Target, a DUF6922 domain-containing protein from Chloroflexota: MSPTANTAGEAAPPDDDLPLTPNGIPVSLRPCFQEYTLEKLDPERDAFTVIERTLARGNRRELRWLFARYGRERLAEWVRQAGWYLLPKRRFHLWRAYFDIHDYRRNPLGHGVWPY

Starting binder, a nanobody: QVKLEESGGGLVQAGRSLRLSCAASEHLSSFPAVGWFRQAPGKERESVAVIIGSAGVTSYADSVKGRFTISRDNAKKTLYLQMNSLKPEDTAVYYCAANIDFIKGKTSWGQGTQVTVSS

Here is the predicted structure of the unmutated complex.
């Protein structure tokens, strides 16, 4: 997985031909979002779902985009908080090892981000 | 500032069914998690059923498993709770909730709808 583009408005790496929707989502991700209208997904409003589907099934170029868009730290936190119960088992352990995660959330109704 | 509005509550005889609806002001795919909670008089609010992520992972309280079904319709921006085989113990105010920031744990709540189950 490759490093980020500069999200502060500076130029992205040259000639990365990854077509995007008007809202900035890779068009190639459409098969991963078949029950949605890809063009209506907003990368910030729908960040949780975009991260979920791309970490679960994204290819190398889509993952490179994902890391550039959200940053390593935000993606690691997503895996820590949600990856155990939302990702395919093999993908979760791949990402857990990649991010060096030792403590992760196993119970979506337990202590933490959901209402208790 | 998400708005959630419950409907479908009321008085119902034990053994019958009700379907609760929750209309959201935004597309349900914007929420990391959505769910139903309830609070009976003098008791703590408890989770009833939740749907997490776009994968649609569901979780139910043991007391409602097999009787209640949570579902969502993204096109209609609506969350449902089908409640079958109702018991007097299900009497409570039912709240729709949406997790609006999974990392920070921020939750938006509806106003609640009363469900009263008589024997």
């Amino acid at each position: 997985m490759s490093p980020t583009a500069n999200t502060a408005g500076e130029a992205a790496p040259p000639d990365d031909d990854l077509p995007l929707t008007p809202n900035g989502i890779p068009v190639s991700l459409r098969p991963c979002f078949q029950e949605y209208t890809l063009e209506k997904l907003d990368p910030e409003r729908d960040a949780f779902t975009v991260i979920e589907r791309t970490l679960a099934r994204g290819n190398r170029r889509e993952l490179r985009w994902l890391f550039a868009r959200y940053g390593r730290e935000r993606l690691a936190e997503w895996v820590r908080q949600a990856g155990w119960y939302l990702l395919p088992k093999r993908r979760f352990h791949l990402w857990r090892a990649y991010f060096d995660i030792h403590d992760y959330r196993r119970n979506p109704l337990g202590h933490g981000v959901w209402p208790y | 500032q998400v708005k959630l509005e419950e409907s479908g509550g009321g008085l119902v005889q034990a053994g019958r069914s009700l379907r609760l609806s929750c209309a959201a002001s935004e597309h349900l795919s914007s929420f990391p998690a959505v769910g139903w909670f309830r609070q009976a008089p003098g008791k703590e609010r408890e989770s009833v059923a939740v749907i997490i992520g776009s994968a649609g992972v569901t979780s139910y309280a043991d007391s409602v498993k097999g009787r209640f079904t949570i579902s969502r319709d993204n096109a209609k921006k609506t969350l449902y709770l089908q409640m079958n085989s109702l018991k007097p113990e299900d009497t409570a105010v039912y709240y729709c909730a949406a997790n609006i920031d999974f990392i920070k744990g921020k939750t938006s709540w509806g106003q609640g709808t009363q469900v009263t189950v008589s024997s």

The site spans helices and loops of the target, with a charged stretch (Arg45, Asp46, Glu52, Arg53) and hydrophobic groups such as Phe48, Leu86 and Trp114. Numbering runs sequentially along each chain, without an antibody scheme. All structures and binding effects here come from computation, not laboratory measurement. Each step mutates the baseline, the best nanobody so far.

## Step 1: Position 30

What comes of arginine in place of Ser30, a CDR1 residue that hydrogen-bonds to the target's Asp46?

The mutant is predicted to bind more tightly and becomes the baseline. Arg30 gives up that bond and packs against the target's Arg45. The added contact may outweigh the repulsion between like charges.

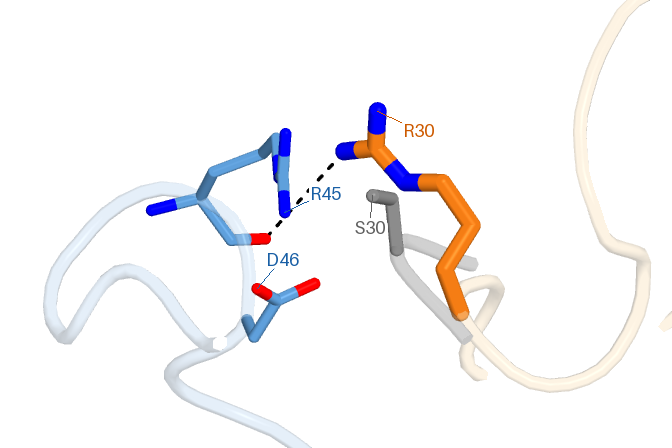
Arginine in place of Ser30 near the target's Arg45 and Asp46, with the old side chain gray, the new one orange and target residues blue. Dashes in these pictures mark polar contacts in a single prediction; the text goes by what most predictions agree on, which may be fewer bonds.

## Step 2: Positions 29 and 103

Ser29 in CDR1 rests on the target's Tyr36, and Ile103 in CDR3 on its Glu77. How does the design fare with leucine in place of Ser29 and tyrosine in place of Ile103?

The pair is expected to help, and both are kept. Leu29 packs on the target's Glu35 and Tyr36 and makes a backbone hydrogen bond to Tyr36, while Tyr103 stays against Glu77. Larger side chains may cover more surface, though neither can be credited alone.

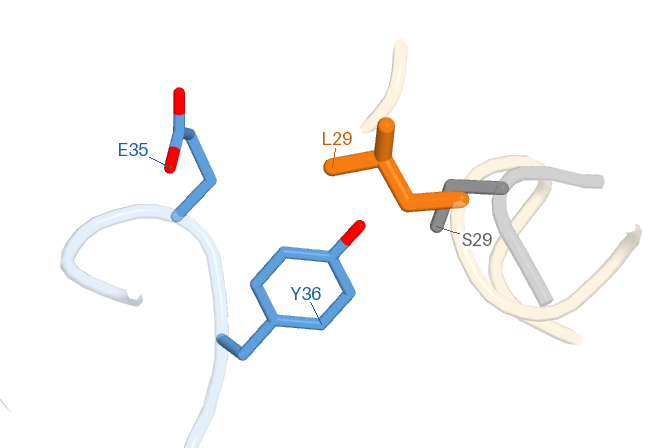
Leucine in place of Ser29, with the target's Glu35 and Tyr36.

## Step 3: Position 105

Gly105 in CDR3 only grazes the target's Trp114. What does aspartate in place of Gly105 do?

It is predicted to be harmful and is dropped. Asp105 is just as marginal a contact. Elsewhere some contacts form, while the binder's Val50 and Ile52 lose the target's Leu109 and Pro108, so the cost may be indirect.

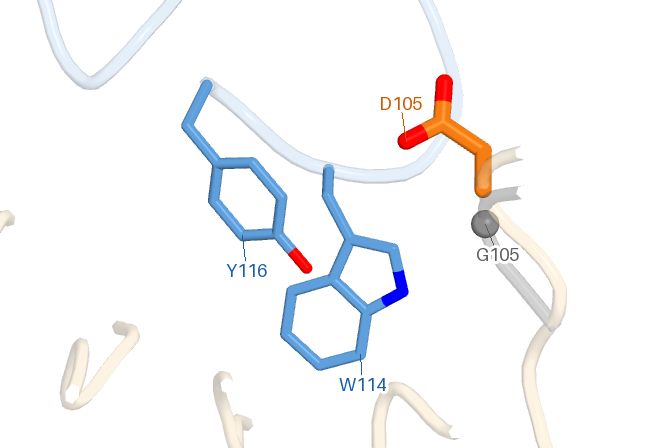
Aspartate in place of Gly105, with the target's Trp114 and Tyr116.

## Step 4: Position 105

What about lysine in place of Gly105, at the same fringe of the target's Trp114?

This design is expected to be a stronger binder and takes over as the baseline. Lys105 merely brushes the target's Tyr116, but the binder's Phe102 gains Trp78 and Tyr116, and its Tyr103 hydrogen-bonds to the backbone of Arg74. Lysine may seat CDR3 better, though its own contacts do not show why.

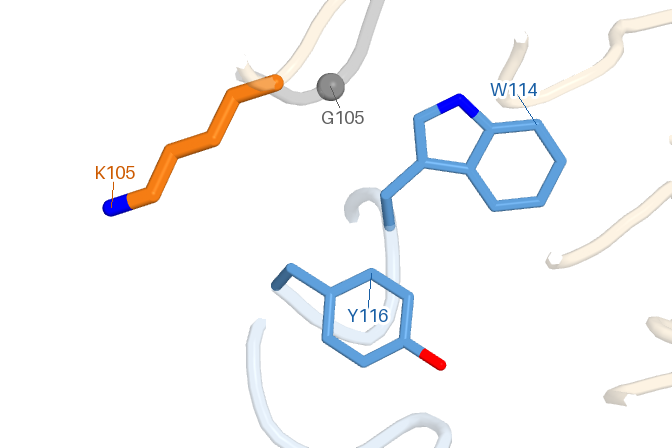
Lysine in place of Gly105, with the target's Trp114 and Tyr116.

## Step 5: Positions 97 and 103

In CDR3, Ala97 lies on the target's Trp114, while Tyr103 now packs on its Ile51, Arg74 and Glu77 and bonds to the Arg74 backbone. What follows from proline in place of Ala97 and asparagine in place of Tyr103?

The result is predicted to bind far more weakly, and the baseline stands. Pro97 hardly reaches Trp114, Asn103 has no lasting contact, and the binder's Phe102 loses Trp78. Removing the ring is a plausible cause, but proline may also distort the loop.

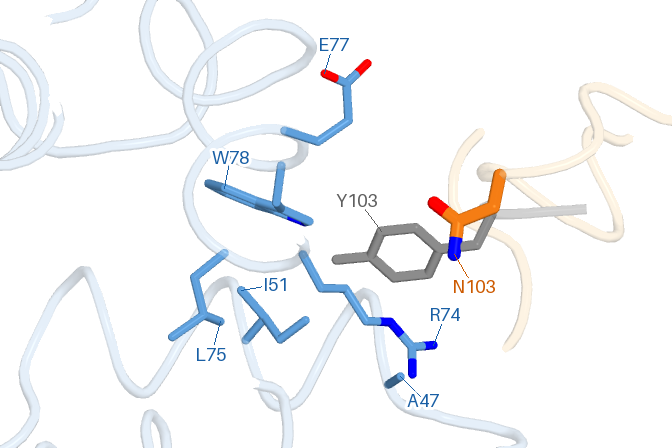
Asparagine in place of Tyr103, with target residues including Ile51, Arg74 and Glu77.

## Step 6: Positions 52 and 59

In CDR2, Ile52 sits against the target's Tyr85, Leu86 and Pro108, and Ser59 against its Leu109. What is the effect of valine in place of Ile52 and alanine in place of Ser59?

Together they are predicted to be advantageous, and both join the baseline. Val52 keeps all three partners, and Ala59 touches Pro108 as well as Leu109. Compact nonpolar side chains probably fit this hydrophobic patch more closely.

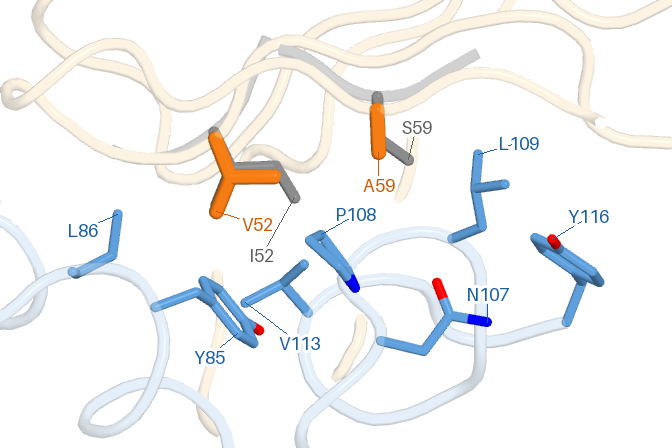
Valine in place of Ile52 and alanine in place of Ser59, near the target's Tyr85, Leu86, Pro108 and Leu109.

## Step 7: Positions 52 and 55

Val52 holds that patch, and Ala55 in CDR2 makes a backbone hydrogen bond to the target's Glu52. How do threonine in place of Val52 and valine in place of Ala55 compare?

The pair is predicted to be tolerated, without gain, and is not adopted. Thr52 trades the target's Leu86 for a hydrogen bond to Tyr116, while Val55 keeps its bond and picks up Leu86. The binder's Ala33 and Asn99 lose Trp114, so gains and losses may cancel.

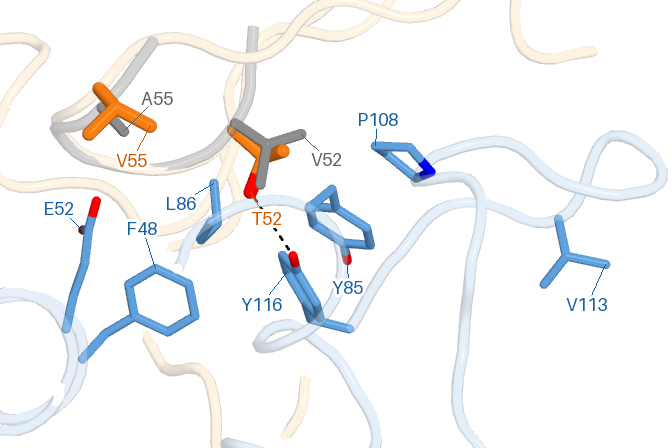
Threonine in place of Val52 and valine in place of Ala55, near the target's Glu52, Leu86 and Tyr116.

## Step 8: Position 32

Pro32 in CDR1 packs on the target's Phe48. What happens with valine in place of Pro32?

The mutation is expected to hurt, so proline stays. Val32 still meets Phe48, but the binder's Phe102 loses Trp78, and its Tyr103 loses Ile51 and the bond to Arg74. Proline's rigidity may help hold the neighboring CDR3 in position.

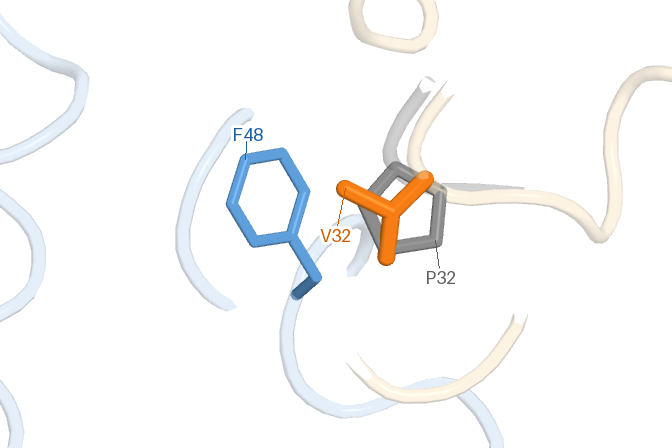
Valine in place of Pro32, with the target's Phe48.

## Step 9: Positions 57 and 97

Val57 in CDR2 touches the target's Tyr85 and Leu86, and Ala97 its Trp114. What do isoleucine in place of Val57 and serine in place of Ala97 bring?

They are predicted to be harmless but no better, leaving the baseline unchanged. Ile57 keeps the same partners, while Ser97 has no steady contact. The alanine's contact may be minor, unless isoleucine compensates for its loss.

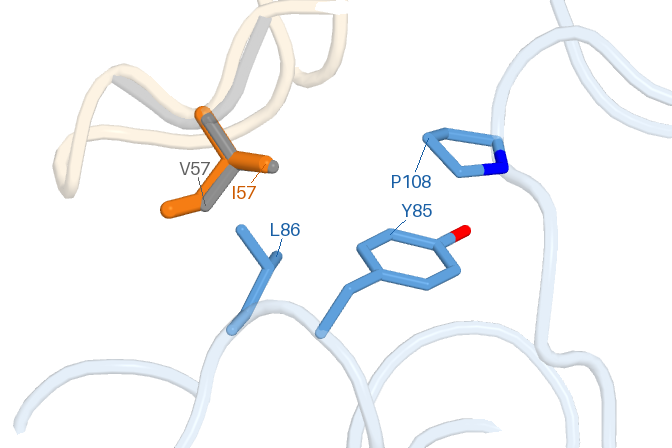
Isoleucine in place of Val57, with the target's Tyr85, Leu86 and Pro108.

## Step 10: Position 32

How does glutamine in place of Pro32 fare against the target's Phe48?

It is predicted to be severely damaging and is discarded. Gln32 still packs on Phe48, and the binder's Tyr103 again loses Ile51. These contacts hardly explain so large a drop, but glutamine may add the cost of a polar group beside an aromatic ring to the loss of rigidity.

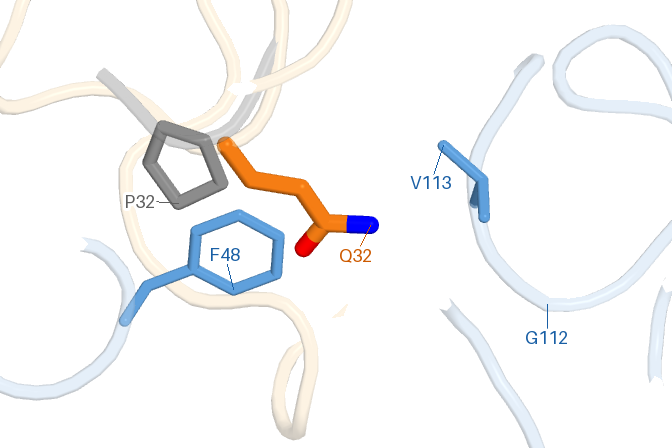
Glutamine in place of Pro32, with the target's Phe48, Gly112 and Val113.

## Step 11: Positions 26 and 99

Glu26 in CDR1 skims the target's Arg45, and Asn99 in CDR3 packs on its Trp114. What results from aspartate in place of Glu26 and histidine in place of Asn99?

A weaker binder is expected, and neither is kept. Asp26 loses touch, while His99 packs on the target's Val113 and Trp114 and bonds to the Val113 backbone. The binder's Phe102 and Tyr103 lose their hold on Trp78, Ile51 and the Arg74 backbone, which may outweigh that local gain.

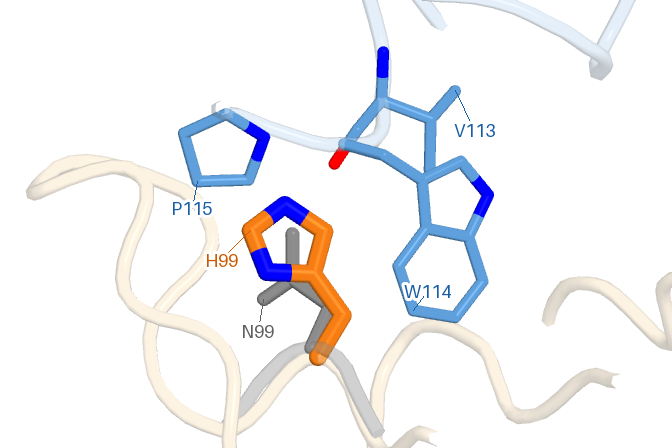
Histidine in place of Asn99, with the target's Val113, Trp114 and Pro115.

## Step 12: Position 29

Leu29 packs on the target's Glu35 and Tyr36, with a backbone bond to the latter. What does aspartate in place of Leu29 change?

Predicted binding is about the same, and leucine remains. Asp29 loses Glu35 but keeps both interactions with Tyr36, suggesting that a hydrophobic side chain is not essential here.

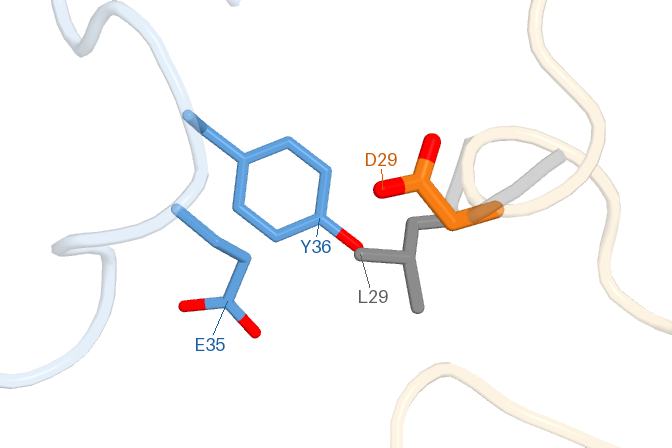
Aspartate in place of Leu29, with the target's Glu35 and Tyr36.

## Step 13: Position 52

What happens with tyrosine in place of Val52, amid the target's Tyr85, Leu86 and Pro108?

This mutant is predicted to bind much more weakly and is set aside. Tyr52 bonds to the Pro108 backbone and packs on Pro108 and Pro115, but leaves Tyr85 and Leu86. The binder's Val57, Phe102 and Tyr103 each lose a partner too, as though the ring were too bulky to fit without disturbing the interface.

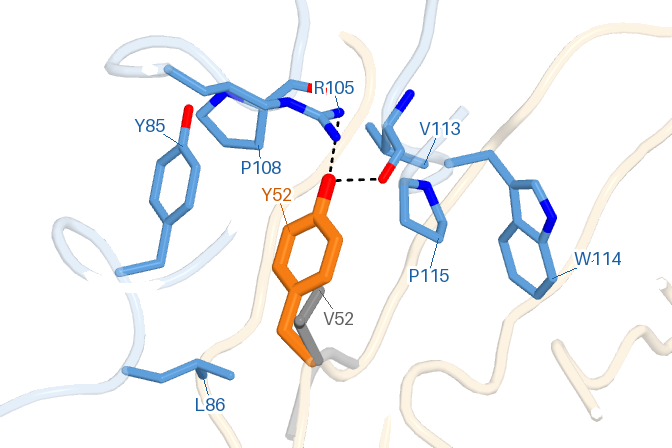
Tyrosine in place of Val52, with target residues including Tyr85, Leu86, Pro108 and Pro115.

## Step 14: Positions 52 and 54

Near Val52 and its hydrophobic patch, the binder's Ser54 hydrogen-bonds to the target's Glu52 and Arg53. What comes of tryptophan in place of Val52 and leucine in place of Ser54?

The combination is predicted to be harmful and is not carried forward. Trp52 packs on the target's Ala82, Tyr85, Leu86 and Pro115. Leu54 lies against Phe33, Thr49, Glu52 and Arg53, but keeps only the backbone bond. The nanobody shifts, and its Val50, Val57 and Ala59 each lose a contact, so crowding and lost hydrogen bonds may both contribute.

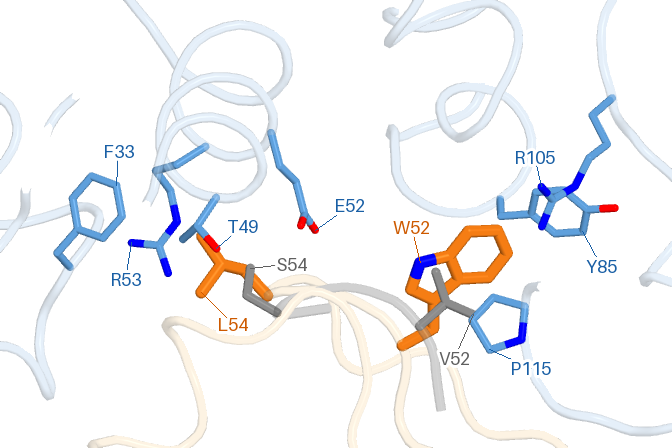
Tryptophan in place of Val52 and leucine in place of Ser54, near the target's Glu52, Arg53, Tyr85 and Pro115.

## Step 15: Positions 29 and 54

Leu29 meets the target's Glu35 and Tyr36, and Ser54 its Glu52 and Arg53. How does the design respond to phenylalanine in place of Leu29 and arginine in place of Ser54?

Binding is predicted to be weaker, so the baseline holds. Phe29 retains only Glu35. Arg54 forms a salt bridge with Glu35 and packs on Tyr36, but abandons serine's hydrogen bonds and sits near the positive Arg53. The salt bridge apparently cannot repay the combined losses.

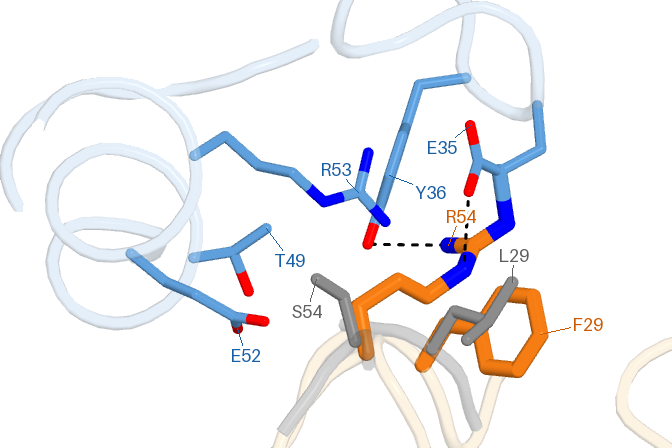
Phenylalanine in place of Leu29 and arginine in place of Ser54, near the target's Glu35, Tyr36, Glu52 and Arg53.

## Step 16: Positions 53 and 97

Gly53 in CDR2 lightly touches the target's Phe48, Glu52 and Leu86, while Ala97 rests on its Trp114. What follows from aspartate in place of Gly53 and leucine in place of Ala97?

The pair is expected to hurt and is left out. Leu97 adds the target's Pro115, and Asp53 packs on Phe48 and Leu86 close to the negative Glu52. The binder's Ser54 and Ala55 lose their hydrogen bonds to Glu52, which points to repulsion, though leucine may share the blame.

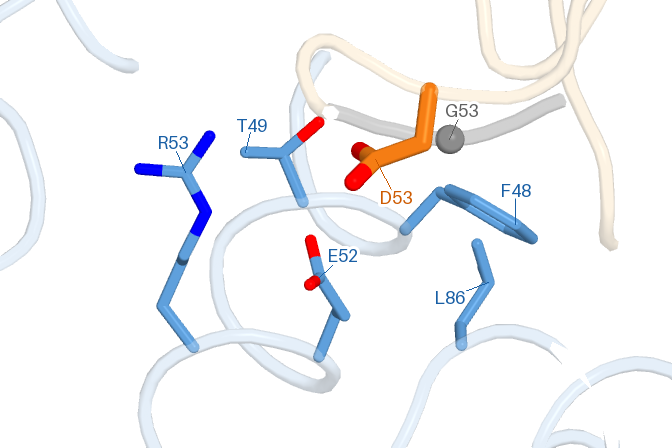
Aspartate in place of Gly53, with target residues including Phe48, Glu52 and Leu86.

## The resulting design

The best design is the baseline from step 6, carrying Leu29, Arg30, Val52, Ala59, Tyr103 and Lys105. It is predicted to bind far more tightly than the starting nanobody. Its interface is modelled with confidence and includes a salt bridge from the binder's Arg30 to the target's Asp46.

Its sequence: QVKLEESGGGLVQAGRSLRLSCAASEHLLRFPAVGWFRQAPGKERESVAVIVGSAGVTAYADSVKGRFTISRDNAKKTLYLQMNSLKPEDTAVYYCAANIDFYKKKTSWGQGTQVTVSS

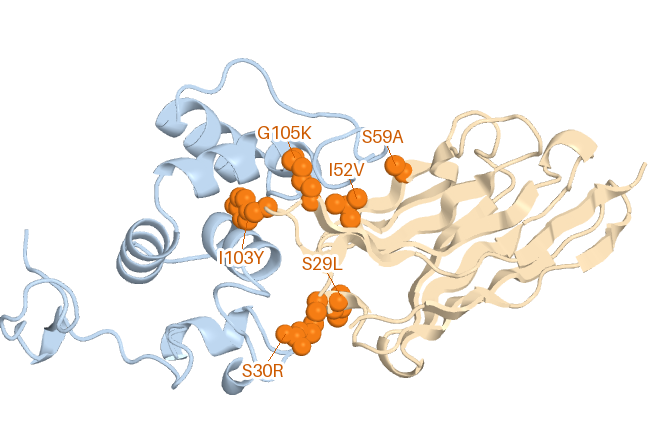
The whole final complex, with the target pale blue, the binder pale orange and side chains that differ from the start as orange spheres.

## What this target wants

The predictions favor aromatic residues at binder positions 102 and 103, with phenylalanine against the target's Phe48 and Trp78 and tyrosine against its Ile51, Arg74 and Glu77. Many weaker designs loosen these contacts, even through mutations elsewhere. Proline is preferred at binder position 32, arginine over serine at 30, and lysine over glycine or aspartate at 105.

In CDR2, they favor compact side chains at 52, 57 and 59 for the patch formed by the target's Tyr85, Leu86, Pro108 and Leu109. The binder's Gly53 and Ser54 appear suited to preserving hydrogen bonds with the target's Glu52 and Arg53. Binder position 29 accepts leucine or aspartate, both of which keep the backbone bond to the target's Tyr36.

The predictions argue against replacing the binder's Pro32 or putting a large ring at 52. With less certainty, since these mutations come in pairs, they also disfavor an acid at 53, a long side chain at 54 and loss of the ring at 103.